Nanobody variants against a RusA family endonuclease

The target is a RusA family crossover junction endodeoxyribonuclease from Bacillales.

Target sequence: MHKLFIPIVPMGAVRTTQKQKFVDERAKRYFTYKQHIALLAKQHIKMPSANPILADITFYMPIPNSWSQKKKERYNGAIHKSKPDIDNLIKGLFDSLNKIAWKDDNQVYEVHSKKIYSFNPGIGVEIWESEEEY

Starting nanobody: QVQLQESGGGLVQAGGSLRLSCAASGYTDSISVMAWYRQAPGKEREFVAAILTGVGPYYADSVKGRFTISRDNAKNTVYLQMNSLKPEDTAVYYCAAIKYGAGTDPDYWGQGTQVTVSS

Predicted complex (target, then binder):
Amino acid sequence: MHKLFIPIVPMGAVRTTQKQKFVDERAKRYFTYKQHIALLAKQHIKMPSANPILADITFYMPIPNSWSQKKKERYNGAIHKSKPDIDNLIKGLFDSLNKIAWKDDNQVYEVHSKKIYSFNPGIGVEIWESEEEY
Amino acid sequence: QVQLQESGGGLVQAGGSLRLSCAASGYTDSISVMAWYRQAPGKEREFVAAILTGVGPYYADSVKGRFTISRDNAKNTVYLQMNSLKPEDTAVYYCAAIKYGAGTDPDYWGQGTQVTVSS
């Protein structure tokens, strides 16, 4: 089992061509995002798993600076129901962890995920390896 | 391509501080990550800290709270402020750079600077 906290504002996956990743600013931000996650994950995960994977994920979304301090405090830990879509956030994380935490995304057989506001934006991820099963 | 030059290493007593510098030159616009690694005698080179433009720094658990990585973009220089040094921090410290779109393995390395922490 690996338990990580990645202190990065969660970002959804960006579809791009190979050339666009060097010229398109949204694509560059996404590739930079994936590099950060991968670099941090490699510090804690020495080898990709070949086993079946359960991933338990919390996306800690930033609280808008424009809100009053009272509203900010009330919403810390509250359910986040705005963009980005949680499925796109999961794809962005999985793209980042592929060949780092596991050899292939197809090893992930179960995903638990939630999206909440936090004063401390980031991604909490727990990676559980199942022993080889049929 | 990109050349990296470290400086600031030396001998220091436990509890002391050092500041390492890494000057980058060449095609630095292609670089997305600047990082520090270290290698103690007989050990594998290990990650210490990294910084990217627009995102906060990352630290290995063994140095978190004691080391600070920072960047001066005007000088194309990255710093590693090392406080509360321990004998276990004794190593050759390497500056490293990773290009955009290149995985997590450094593309460029400096020559290394020795840090020795005495009891």

All structures and binding outcomes here are computed predictions, not measurements.

Round 1 tests G101Y/D105Q in CDR3, where Gly101 grazes target Lys21 and Gln35, and Asp105 forms a salt bridge with target Lys42. Swapped into the starting design, the pair impairs predicted binding. No reliable pose emerges. Losing the charge pairing is a plausible cause, though the bulky tyrosine could also contribute.

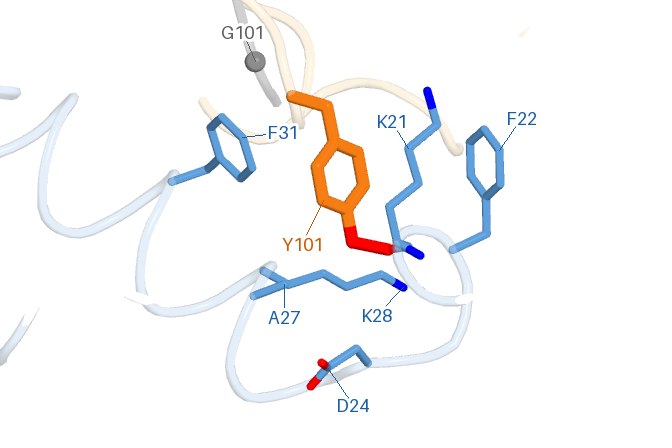
G101Y near target Lys21, Phe22 and Phe31, with the old side chain gray, the new one orange and target residues blue. Each close-up shows one of several predicted models, with close polar atoms joined by dashes; the text follows the consensus of the predictions, so the two can differ.

Round 2 tests S32G/Y58L. In CDR1, Ser32 hydrogen-bonds to target Gln35; in CDR2, Tyr58 lies against target His36 and Leu40 and hydrogen-bonds to that histidine. The variant is predicted to grip more firmly and becomes the best design so far. Leu58 keeps the packing, while both hydrogen bonds disappear and binder Tyr100 leaves target Phe22. A smaller nonpolar residue may suit position 58, but neither mutation is tested alone.

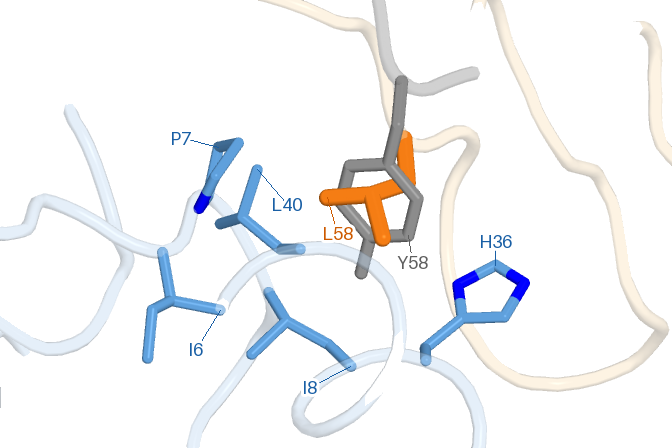
Y58L beside target His36 and Leu40.

Round 3 tests A50D/T104S. Ala50 in CDR2 has no stable target contact, while Thr104 in CDR3 rests against target Ala38, Leu39 and Lys42 and hydrogen-bonds to the lysine. If tested, this pair should fall far behind the best design so far. The binder cannot be placed with confidence. Serine lacks threonine's methyl group, and aspartate may bring charge into a sheltered spot.

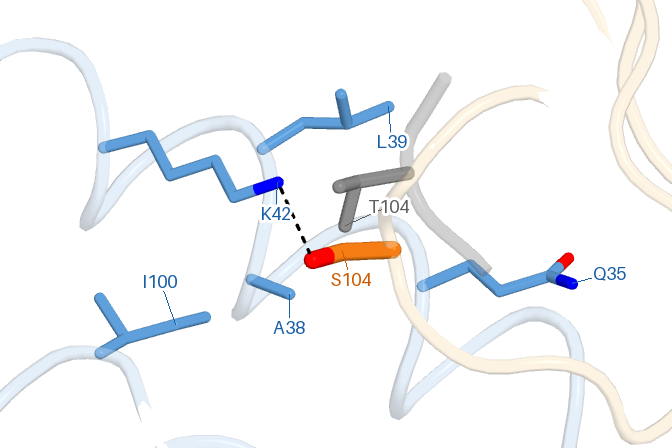
T104S near target Ala38, Leu39 and Lys42.

Round 4 tests Y100H/T104Q in CDR3. Tyr100 leans on target Lys28, and Thr104 sits on target Ala38, Leu39 and Lys42. The computed verdict is greatly reduced binding. With no dependable pose, the cause is uncertain: histidine offers less packing surface, and glutamine may be too long for threonine's niche.

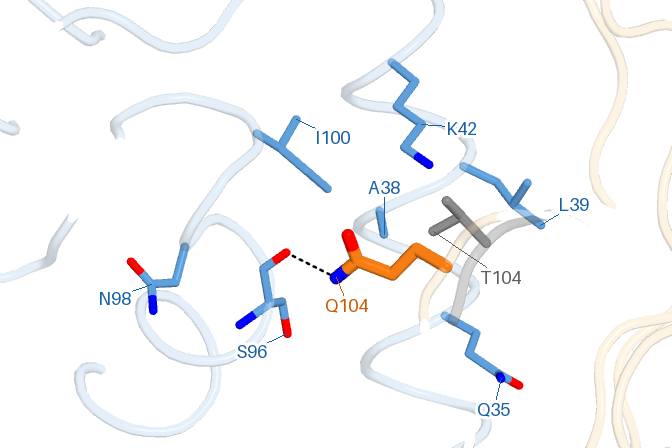
T104Q among target Ala38, Leu39 and Lys42.

Round 5 tests Y100E/T104R, replacing the same neighbors of target Lys28 and Lys42. Modelled against the target, the variant shows a large loss in affinity. Again no clear pose forms. Glutamate removes the aromatic ring, and arginine could crowd the site or repel target Lys42.

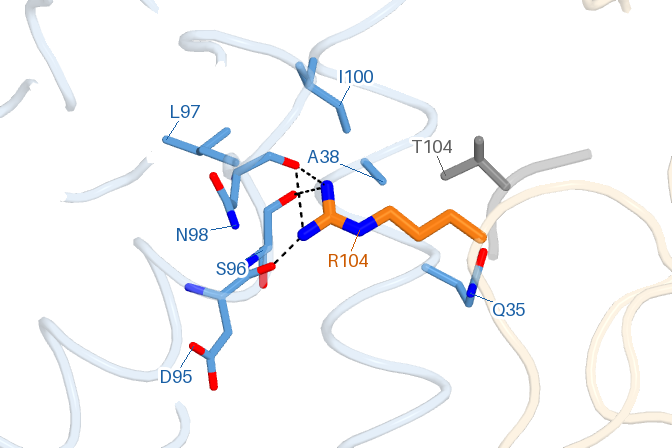
T104R near target Gln35, Ala38 and Asp95.

Round 6 tests I98E/G103R in CDR3. Ile98 brushes target Gln35 and Leu39, and the Gly103 backbone hydrogen-bonds to that glutamine. This variant is expected to bind less tightly than the best design so far. Glu98 hydrogen-bonds to target Gln35, and Arg103 reaches the target backbone at Asp95, Ser96 and Asn98. However, binder Thr104 loses its packing on target Ala38 and Leu39, suggesting that the new polar contacts cost a better fit on the helix.

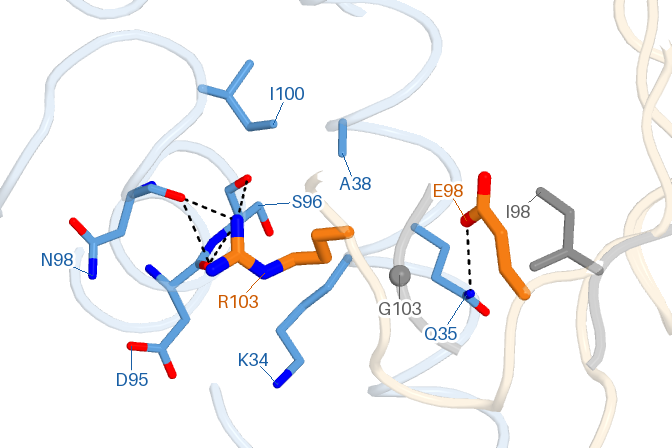
I98E/G103R with target Gln35, Asp95, Ser96 and Asn98.

Round 7 tests G32L/A50N, at CDR1 and CDR2 positions that make no lasting target contact. Introduced into the best design so far, the pair severely impairs predicted binding. No trustworthy pose is available to explain this; larger side chains here may disturb the binder's own loops.

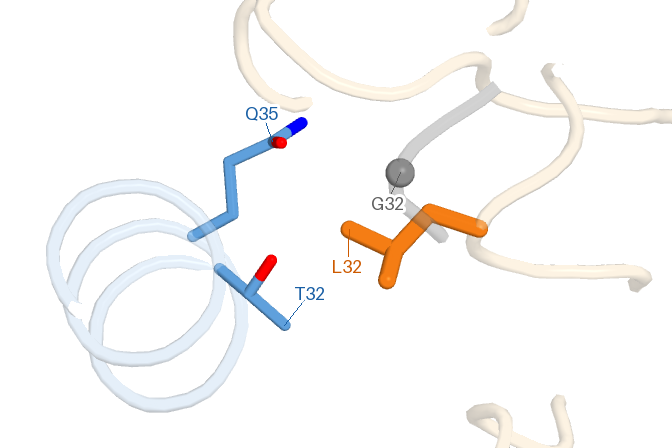
G32L near target Thr32 and Gln35.

Round 8 tests V33L/I51Y. Val33 in CDR1 lightly touches target Gln35 and Leu39, while Ile51 in CDR2 has no regular target partner. The resulting binder is predicted to grip less firmly. Leu33 settles against target Gln35, and Tyr51 gains no stable contact, so the contacts do not explain the loss.

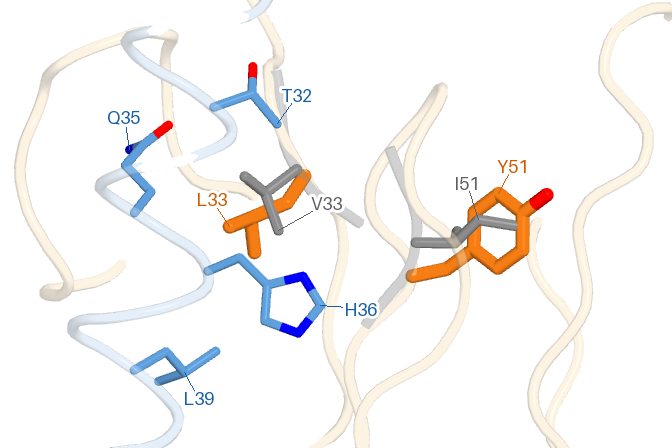
V33L/I51Y with target Gln35, His36 and Leu39.

Round 9 tests L58Y/Y100R. Leu58 lies against target His36 and Leu40, and Tyr100 against target Lys28. In a test, the variant should come out behind the best design so far. Its placement is uncertain. Restoring tyrosine may undo part of the round 2 gain, and arginine may be unwelcome beside a target lysine.

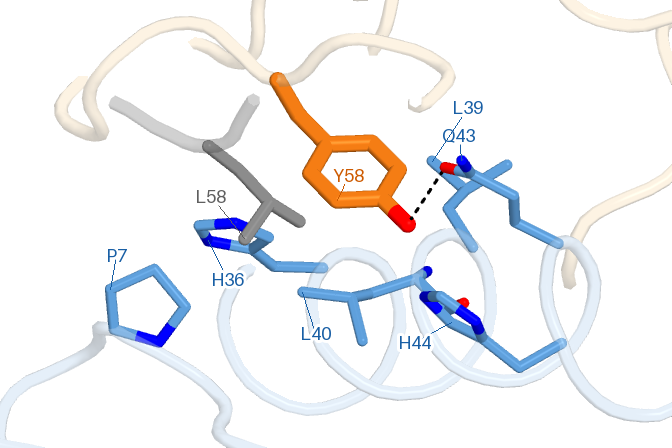
L58Y near target His36, Leu39 and Leu40.

Round 10 tests L52D/L58F in CDR2, where Leu52 contacts target Thr32 and His36, and Leu58 contacts target His36 and Leu40. The predicted verdict is essentially unchanged binding, and the pair is not kept. Asp52 adds a hydrogen bond to target His36 and Phe58 reaches target Pro7, but binder Thr104 loses packing against target Leu39 and Lys42. Gains and losses may cancel.

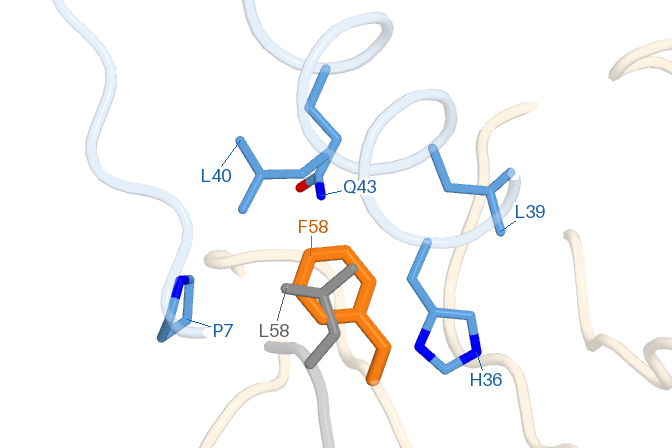
L58F beside target Pro7, His36 and Leu40.

Round 11 tests L52R/Y100A, replacing the leucine on target Thr32 and His36 and the tyrosine on target Lys28. Computed against the target, this variant suffers a large loss in affinity. It finds no convincing pose. Arginine may fit poorly on an already basic helix, and alanine gives up the ring's packing.

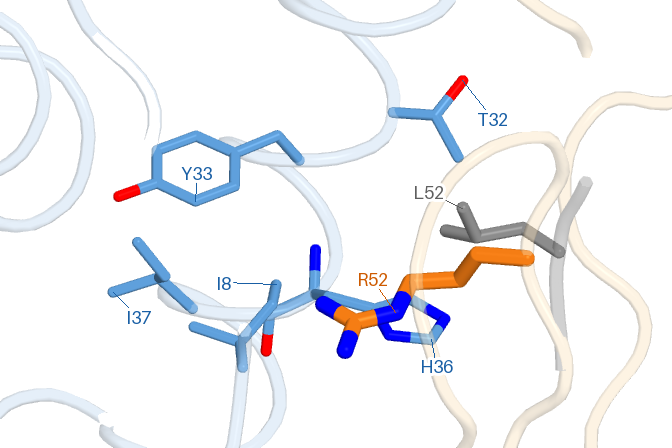
L52R, with the variant laid onto the earlier design's pose, near target Thr32, Tyr33 and His36.

Round 12 tests L58I, at the residue resting on target His36 and Leu40. Taken alone, this mutation is predicted to give far tighter binding, and it joins S32G in the best design so far. Ile58 keeps both contacts and adds target Leu39. Binder Val33 also closes on that leucine, and binder Tyr100 engages target Lys21. Since the two side chains are isomers, the gain probably comes from shape.

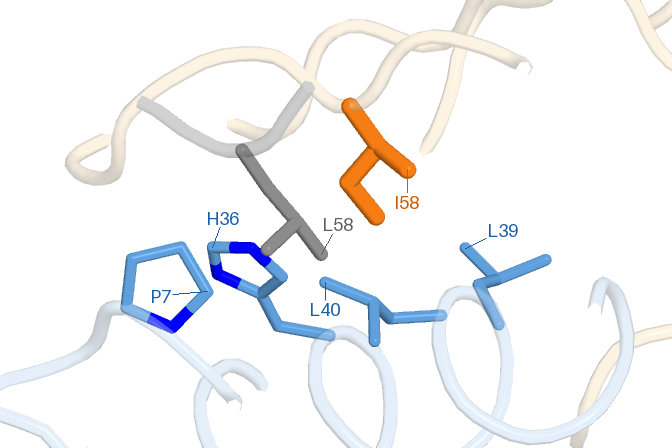
L58I with target His36, Leu39 and Leu40.

Round 13 tests L52F. Leu52 now lies across target Thr32, Gln35, His36 and Leu39. Swapped into the best design so far, the mutation leaves predicted binding about the same and is set aside. Phe52 covers the same residues, while binder Val55 shifts from target Thr32 to Ile8. The ring appears to fit without adding much in this setting.

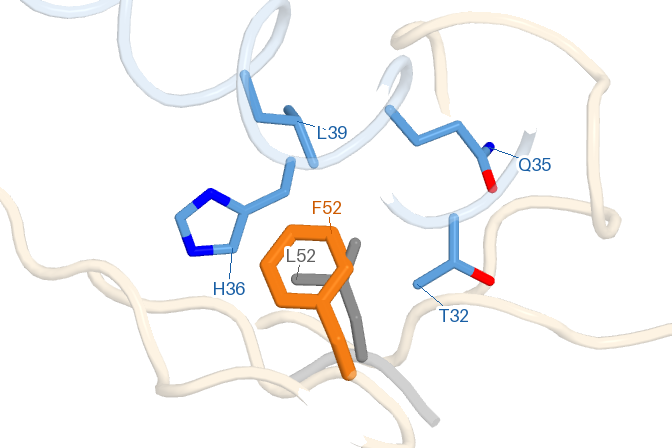
L52F against target Thr32, Gln35, His36 and Leu39.

Round 14 tests G54F/T104G. Gly54 in CDR2 has no persistent target contact, whereas Thr104 holds target Ala38, Leu39 and Lys42. The pair yields a binder predicted to grip about as firmly, and is not carried forward. Gly104 only skims those residues, but Phe54 lies against target Glu25, Lys28, Arg29 and Thr32. The new packing may offset the loss; either way, threonine is not indispensable here.

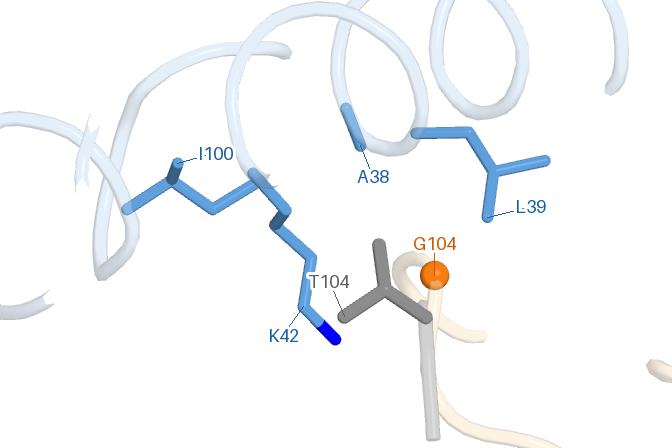
T104G near target Ala38, Leu39 and Lys42.

Round 15 tests I98E/G101K. Ile98 grazes target Gln35 and Leu39, and the Gly101 backbone now hydrogen-bonds to that glutamine. If tested, the variant should trail the best design so far by a wide margin. Glu98 rests on target Gln35, but Lys101 loses the backbone bond and only brushes target Phe31 and Lys34. Binder Val33 and Leu52 also leave target Leu39. The loop may need glycine's flexibility, or charge at position 98 may be costly.

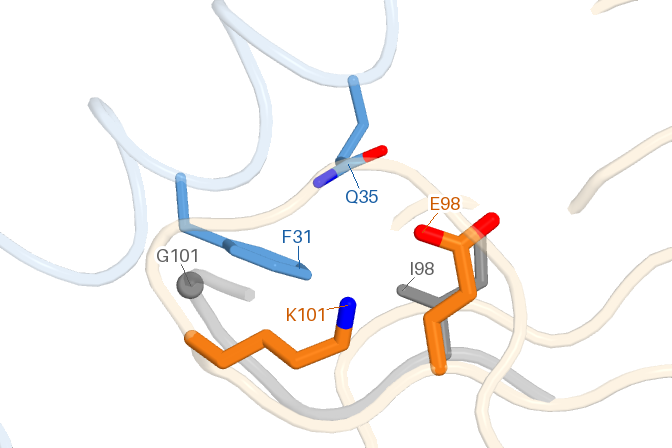
I98E/G101K, with the old binder laid onto the new pose, near target Phe31 and Gln35.

Round 16 tests L52F/I58L. Leu52 spans target Thr32, Gln35, His36 and Leu39, and Ile58 covers target His36, Leu39 and Leu40. Together, the mutations are expected to tighten binding, and both are kept. The new side chains retain those partners. The binder's Thr53 backbone gains a hydrogen bond to target Thr32, and its Val55 reaches target Ile8 and Tyr33, although its Tyr100 leaves target Lys21. Phe52 is neutral alongside Ile58 but helpful alongside Leu58, which suggests that the two positions must fit their shared surface jointly.

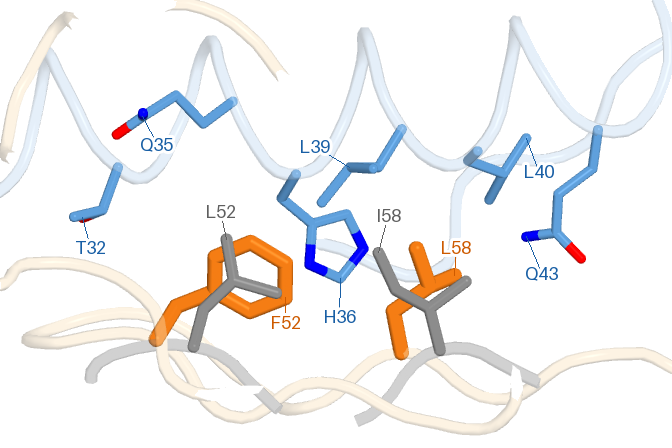
L52F/I58L with target Thr32, His36, Leu39 and Leu40.

The best design overall comes from round 16. It carries S32G/L52F/Y58L relative to the start and is predicted to bind far better, with a confidently modelled interface.

Final nanobody: QVQLQESGGGLVQAGGSLRLSCAASGYTDSIGVMAWYRQAPGKEREFVAAIFTGVGPLYADSVKGRFTISRDNAKNTVYLQMNSLKPEDTAVYYCAAIKYGAGTDPDYWGQGTQVTVSS

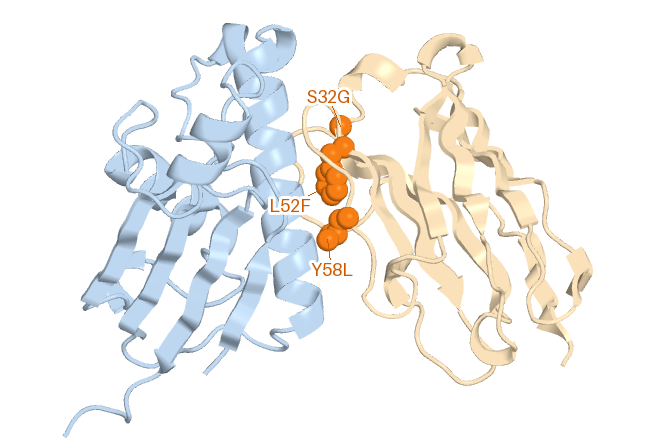
The whole final complex, with the target pale blue, the binder pale orange and the side chains that differ from the start as orange spheres.

The predictions favor a binder that covers the target helix from Lys28 to Gln43. In CDR2, they favor nonpolar side chains chosen together: Phe52 with Leu58, or less strongly Ile58 with leucine or phenylalanine at 52, over target His36, Leu39 and Leu40. Binder Val55 and framework Phe47 extend the contact to target Ile8 and Gln43, respectively.

In CDR3, they favor backbone hydrogen bonds from Lys99, Gly101 and Gly103 to target Gln35, an aromatic Tyr100 against target Lys28, Phe31 and Thr32, a compact Thr104, and an acidic Asp105 paired with target Lys42. They disfavor enlarging the binder's glycines at 32, 101 or 103, replacing Tyr100, or placing polar residues at 50, glutamate at 98, arginine at 52 or long side chains at 104. These cautions all come from paired mutations, so the share of each remains uncertain.